The starting design is a 114-residue nanobody that sits against a mostly helical face of a DUF2508 domain-containing protein from Anoxybacter fermentans. Its CDR2 covers a hydrophobic patch, while arginines from CDR1 and CDR3 reach acidic side chains nearby. All the structures and binding effects here are computed, not measured.

The target sequence is MIVERFKDLVYEYWNSSSEETVRLREEIEDAKKDWICAQNYFQNVTDPDLIDHAIYMLEAAEAKYTYLLKQARNSMIR

The starting nanobody is QVQLQESGGGLVQAGGSLRLSCAASGSDGIIRRMGWYRQAPGKQREFVAISFGDLTNYAGSVKGRFTISRDNAKNTVYLQMNSLEPEDTAVYYCNVVWEGTRYWGQGTQVTVSA

Computed backbone of the complex, before any changes:
């Protein structure tokens, strides 16, 4: 999965002390919390319409988290 | 177009087990959203279980007794139904969503006798 390949880059990024790196790290942590929240929501809804809603939330959260991980990788690779 | 082929239904005594299968064909990739719904006579179709990638969820009435699983290589979802009760009697429908379109199977009858 694309998220698994970027985990190693995120660990290296988190060891950096630059101000740009710190701000992006905070955004990635917030997006990760939102993604986990969407997972918990999905696991606890049973109404079919709410299941649809939960999956939209998961897809949006995955997209944002993936985007931010790519931004972290691009900042490291220049 | 996705096509669904369900199997595994039948008649079983209370306390028994059945395993349902639903094979999806016609997608050009792994289907992430696959699930099971059921409809008893005179009732509305109700949620049973869903798999979204590695995430799963269950209706409260089946949690602990039913297990959803998948084989991504075959684009197939399974429902292992243990400790069946007469109240589980229904037509069980496979459901997948692929590229924004929802597909339903033809349904397979599960009948649990006392």

Numbering runs sequentially along each chain rather than by an antibody scheme, and residues belong to the nanobody unless marked as the target's. In CDR2, I50, F52 and L55 gather around target F42, and N57 hydrogen-bonds to the target backbone. R32 in CDR1 pairs with target E62, while its neighbour R33 and R102 in CDR3 share target D52. From the framework, Y37 rests on target P48, and F47 on target T46 and I51. This design is the first parent sequence, and each round starts from the best so far.

Round 1 makes L55N, replacing a leucine that lies against target Q39, F42 and L58. Predicted binding is essentially unchanged, and the parent sequence stays. The asparagine keeps target Q39 and F42, loses target L58 and hydrogen-bonds to target Q43, so a polar gain may offset a hydrophobic loss.

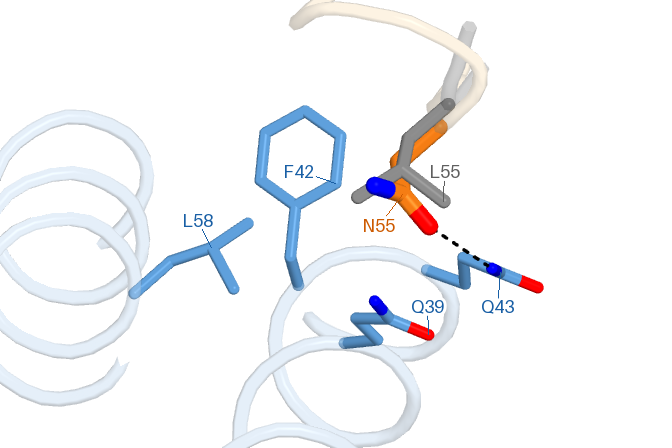
L55N beside target Q39, F42, Q43 and L58, with the old side chain gray, the new one orange and target residues blue. Each close-up shows one of several predicted models, with close polar atoms joined by dashes; some don't hold up in repeat predictions, and the text doesn't count them.

Round 2 combines R32G, I50V and N57G. R32 pairs with target E62, I50 touches target F42 and I51, and N57 bonds to the backbone of target F42 and V45. The set is predicted to impair binding severely. No reliable pose emerges. Trimming all three side chains probably removes too much interface, though the blame cannot be divided.

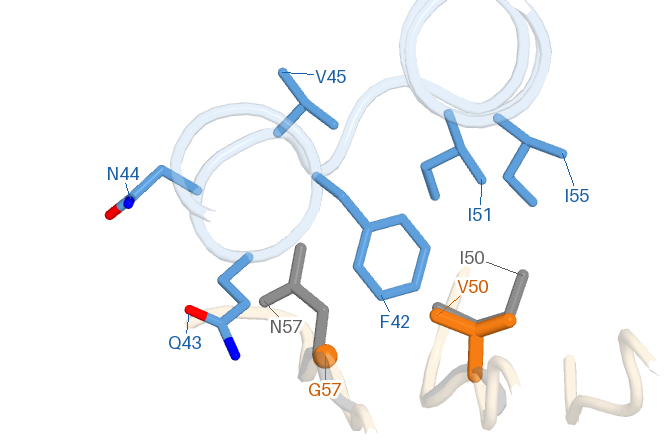
N57G and I50V, laid onto the parent pose, near target F42, Q43, V45 and I51.

Round 3 tries R33Y, N57D and R102K, changing both partners of target D52 and the asparagine that holds the target backbone. A large impairment of binding is predicted, and the nanobody cannot be placed with confidence. One possible contributor is that an aspartate side chain, lacking the amide NH2, cannot donate hydrogen bonds to backbone carbonyls.

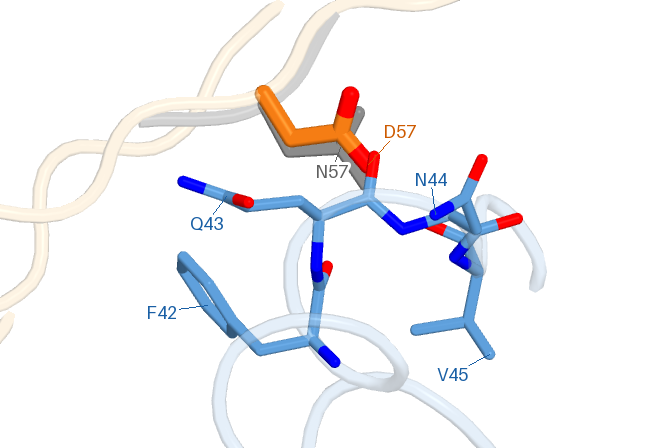
N57D, superimposed on the parent pose, with target F42, Q43, N44 and V45.

Round 4 pairs R33L with Y58W. Besides its salt bridge, R33 leans on target I55, whereas Y58 in CDR2 only grazes target T46. Together they are predicted to impair binding. The pose is too uncertain to say whether the lost charge or the added bulk matters more.

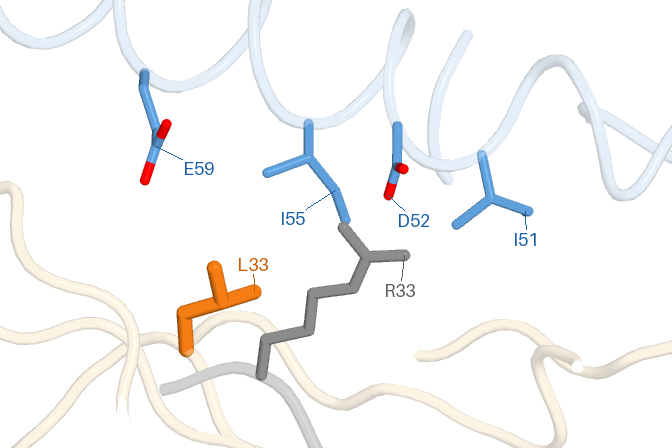
R33L with target I51, D52, I55 and E59.

Round 5 brings R32W, F52L and R102K. The arginines pair with target E62 and D52 respectively, and F52 spans target F42, I55, L58 and E59. This combination is predicted to impair binding. K102 keeps its salt bridge, but W32 finds no stable partner and L52 reaches only target F42 and L58. The lost ion pair and thinner packing are both plausible causes.

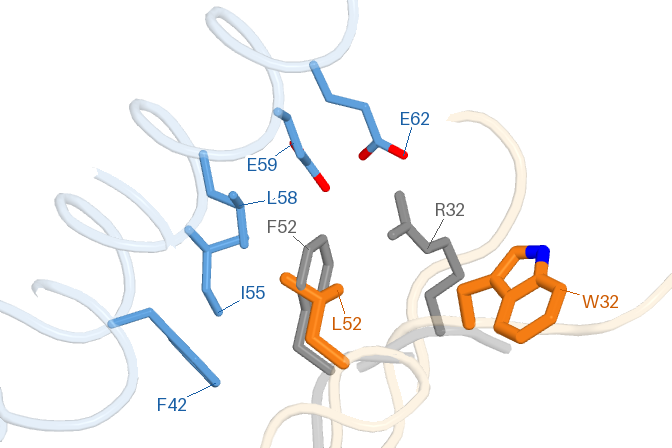
F52L and R32W facing target F42, I55, L58, E59 and E62.

In round 6, R32I, R33K and F52L alter the CDR1 partners of target E62 and D52, along with the ring over the hydrophobic patch. The prediction is impaired binding, with no dependable pose. The mutations may again cost an ion pair and some packing, but none is isolated.

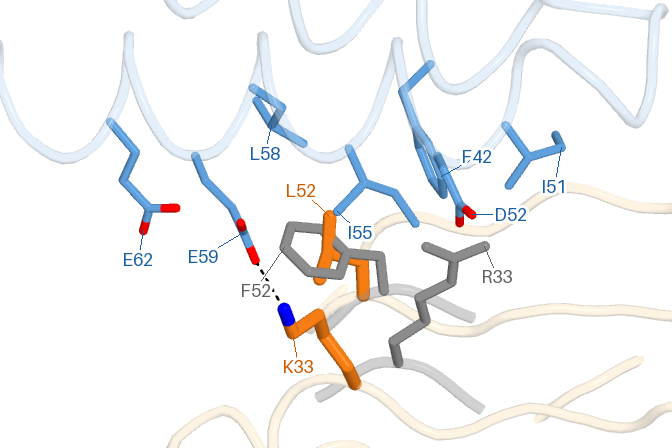
F52L and R33K among target F42, D52, I55, L58 and E59.

Round 7 stays within CDR2, with F52I at that same ring and N57T at the contact with the backbone of target F42 and V45. Binding is predicted to be impaired. T57 keeps the backbone bonds and adds target Q43 to them, while I52 loses target E59. A branched side chain may fit less well than a flat ring, and extra hydrogen bonding evidently guarantees no gain.

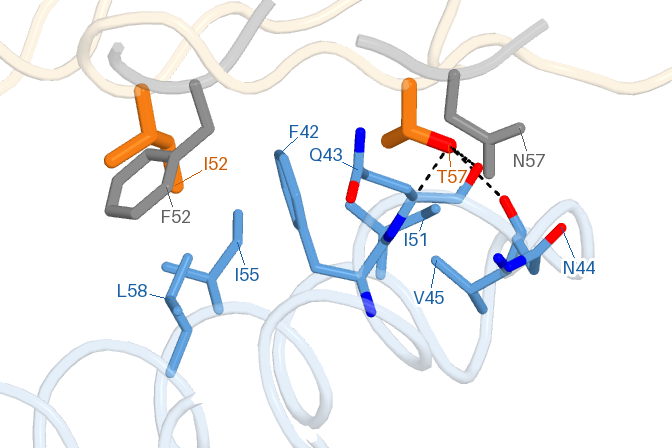
N57T and F52I against target F42, Q43, V45, I55 and L58.

Round 8 introduces L55R and N57D, where leucine covers target Q39, F42 and L58 and asparagine bonds to the adjoining backbone. The pair is predicted to impair binding greatly. There is no trustworthy pose to inspect, but burying charges around target F42 would probably carry a desolvation cost.

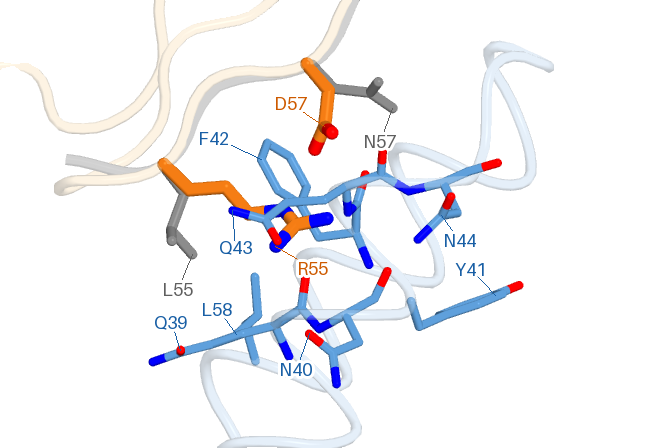
L55R and N57D, overlaid on the parent pose, near target Q39, F42, Q43 and L58.

Round 9 makes the single mutation L55W at the leucine touching target Q39, F42 and L58. It is predicted to improve binding and enters the parent sequence. Tryptophan keeps those contacts and extends to target W35 and Q43. Elsewhere, F47 picks up target P48, and N57 stops packing against target Q43. The broad indole likely covers surface that neither leucine nor asparagine can span.

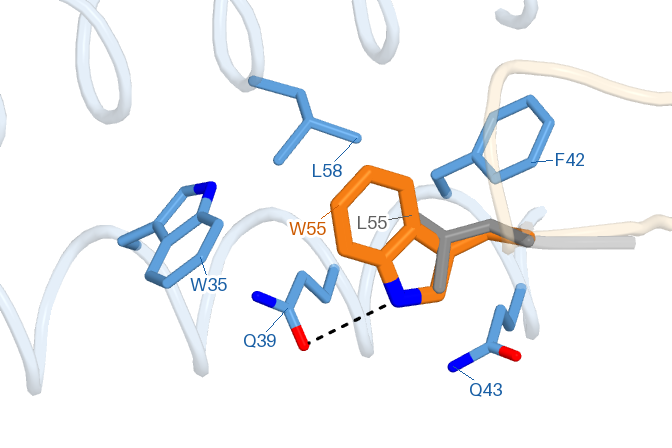
L55W with target W35, Q39, F42, Q43 and L58.

Round 10 tests R33I, replacing the arginine that pairs with target D52 and lies along target I55. The mutation is predicted to impair binding sharply, and the pose becomes uncertain. Isoleucine cannot form the salt bridge, which may matter in this particular sequence background.

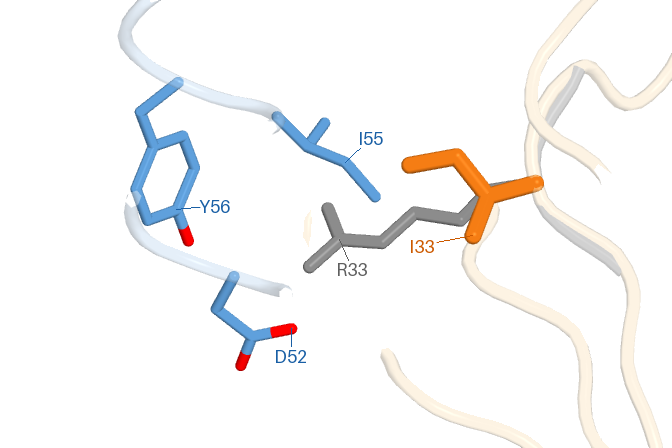
R33I, placed on the parent pose, beside target D52, I55 and Y56.

Round 11 applies R32E and R102K to the partners of target E62 and D52. Here the calculation predicts heavily impaired binding and gives no clear placement. Lysine conserves its charge, whereas glutamate would face another acid in target E62, making repulsion the likelier, though unproven, explanation.

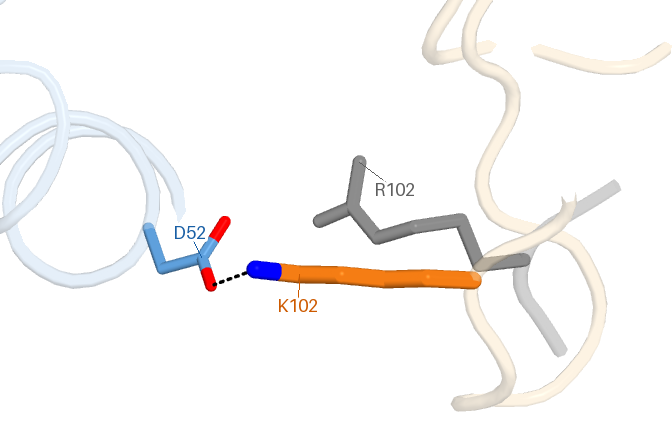
R102K next to target D52.

Round 12 combines R33S, I50V and R102F. Both arginines engage target D52, and I50 sits on target F42 and I51. These mutations are predicted to impair binding badly, leaving no convincing pose. Target D52 would lose its positive partners just as the neighbouring packing thins, and either could contribute.

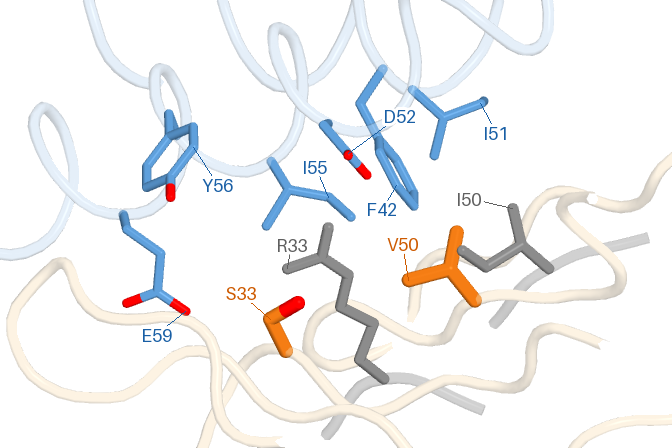
I50V and R33S near target F42, I51, D52 and I55.

Round 13 makes R33N, at the contact with target D52 and I55, and N57Y, at the bonds to the backbone of target F42 and V45. Strongly impaired binding is predicted. The geometry is unresolved, but tyrosine may be too large so close to the target backbone, and the CDR1 change may add to the cost.

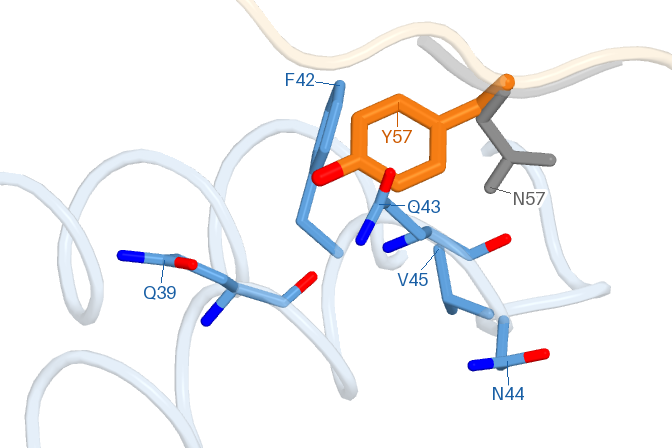
N57Y, set onto the parent pose, with target Q39, F42, Q43, N44 and V45.

Round 14 couples R33F with the reversion W55L. R33 contacts target D52 and I55, while W55 stretches from target W35 to L58. Predicted binding stays about level, so the parent sequence is retained. L55 gives up target W35, and F33 trades the salt bridge for packing against target F42, I51 and I55. That packing plausibly compensates for the missing tryptophan, suggesting that position 33 can work without a charge.

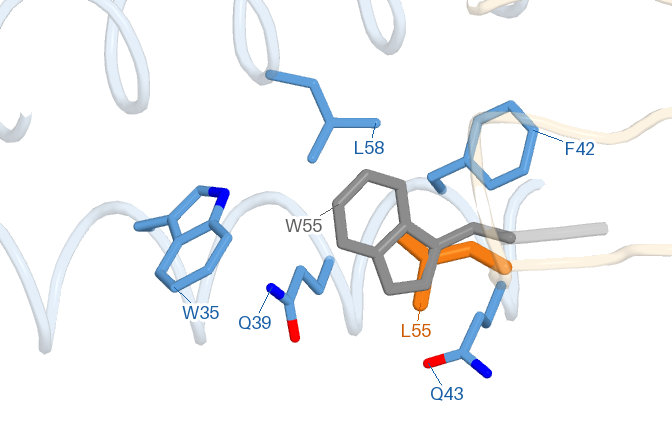
W55L beside target W35, Q39, F42, Q43 and L58.

Round 15 brings together R33I, T56L and R102K. The arginines share target D52, R33 also touches target I55, and T56 in CDR2 just brushes target F42 and Q43. The trio is predicted to improve binding, and all three are carried forward. I33 rests on target I55, K102 holds target D52, and L56 remains peripheral. Since R33I alone was predicted to be so damaging, T56L, R102K or both must change the balance, but the contacts do not show how.

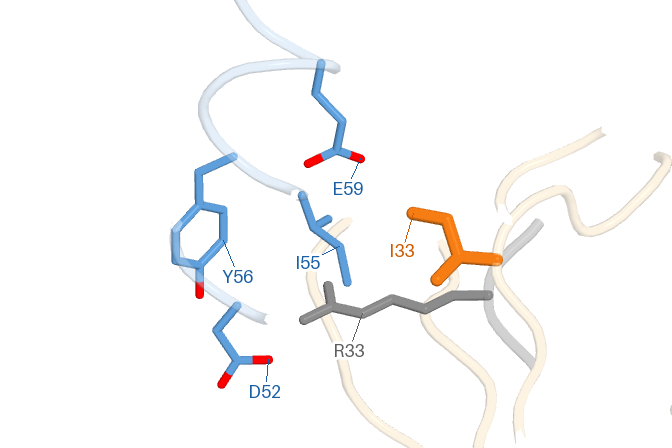
R33I with target D52, I55, Y56 and E59.

Round 16 tries R32S, I33L and F52L. R32 pairs with target E62, I33 touches target I55, and F52 covers target F42, I55, L58 and E59. The variant is predicted to impair binding severely and has no well-defined pose. It echoes rounds 5 and 6, which also remove R32 and F52 together, without separating their roles.

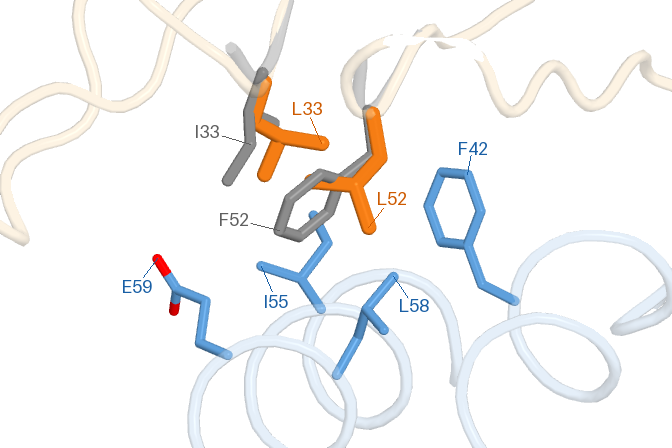
F52L and I33L, laid over the parent pose, near target F42, I55, L58 and E59.

Round 17 makes G53D in CDR2 and V97I in CDR3, where neither residue has a consistent target contact. The pair is predicted to improve binding and joins the parent sequence. D53 still has no regular partner, and I97 only skims target I55. These contacts explain little, though either mutation might steady the loops.

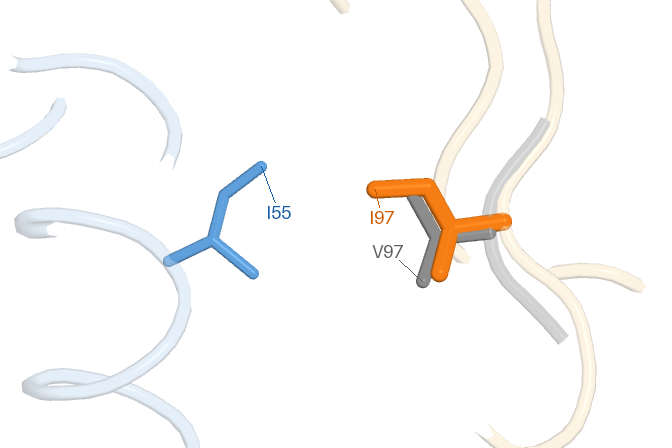
V97I beside target I55.

Round 18 tests L56G, removing a side chain at a position that only lightly meets target F42 and Q43. This is predicted to impair binding greatly, so leucine stays. The faint contacts persist and cannot account for the loss. Glycine may instead loosen the backbone between W55 and N57 in a way that threonine and leucine do not.

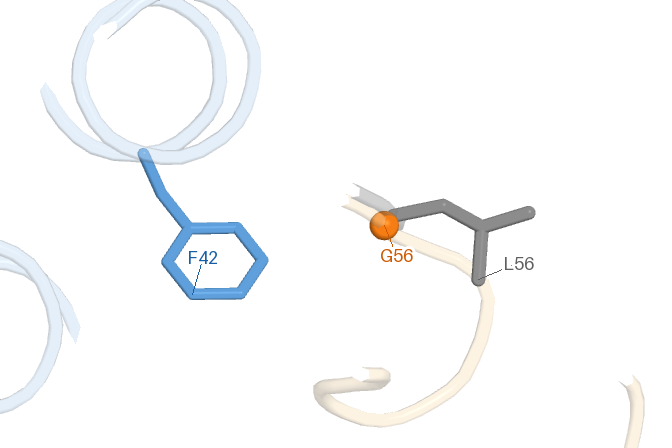
L56G near target F42.

The best design is therefore the one from round 17, carrying R33I, G53D, L55W, T56L, V97I and R102K, which together are predicted to improve binding greatly over the start. In its confidently modelled interface, W55 also hydrogen-bonds to target Q39, and N57 lies against target I51.

Its sequence is QVQLQESGGGLVQAGGSLRLSCAASGSDGIIRIMGWYRQAPGKQREFVAISFDDWLNYAGSVKGRFTISRDNAKNTVYLQMNSLEPEDTAVYYCNVIWEGTKYWGQGTQVTVSA

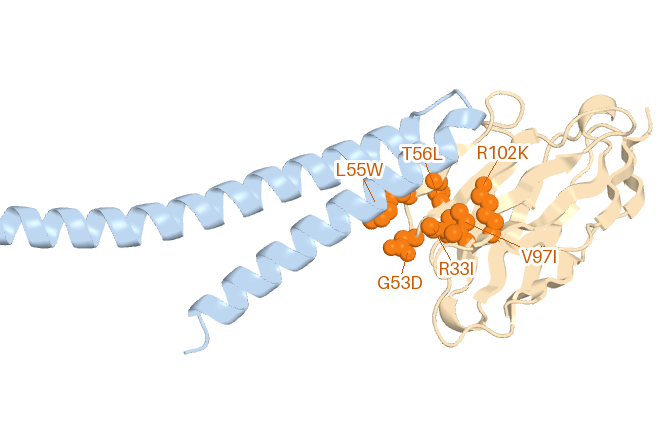
The whole final complex, with the target pale blue, the nanobody pale orange and side chains that differ from the start as orange spheres.

For this target, the predictions favor broad hydrophobic cover over target F42, I51, I55 and L58. That means isoleucine at 50, phenylalanine at 52 and, on the cleanest evidence, tryptophan at 55 reaching target W35, with framework F47 on target P48 and I51. Around this core they favor a small hydrogen-bond donor at 57 for the target backbone, arginine at 32 for target E62, and a positive side chain at 102 for target D52. Position 33 can be hydrophobic, but context matters, as isoleucine is favored there only alongside L56 and K102.

The predictions argue directly against glycine at 56. Less certainly, because these mutations come in combinations, they also argue against losing the positive charge at 32, swapping the ring at 52 for an aliphatic side chain, leaving target D52 without a positive partner, and putting glycine, aspartate or tyrosine at 57.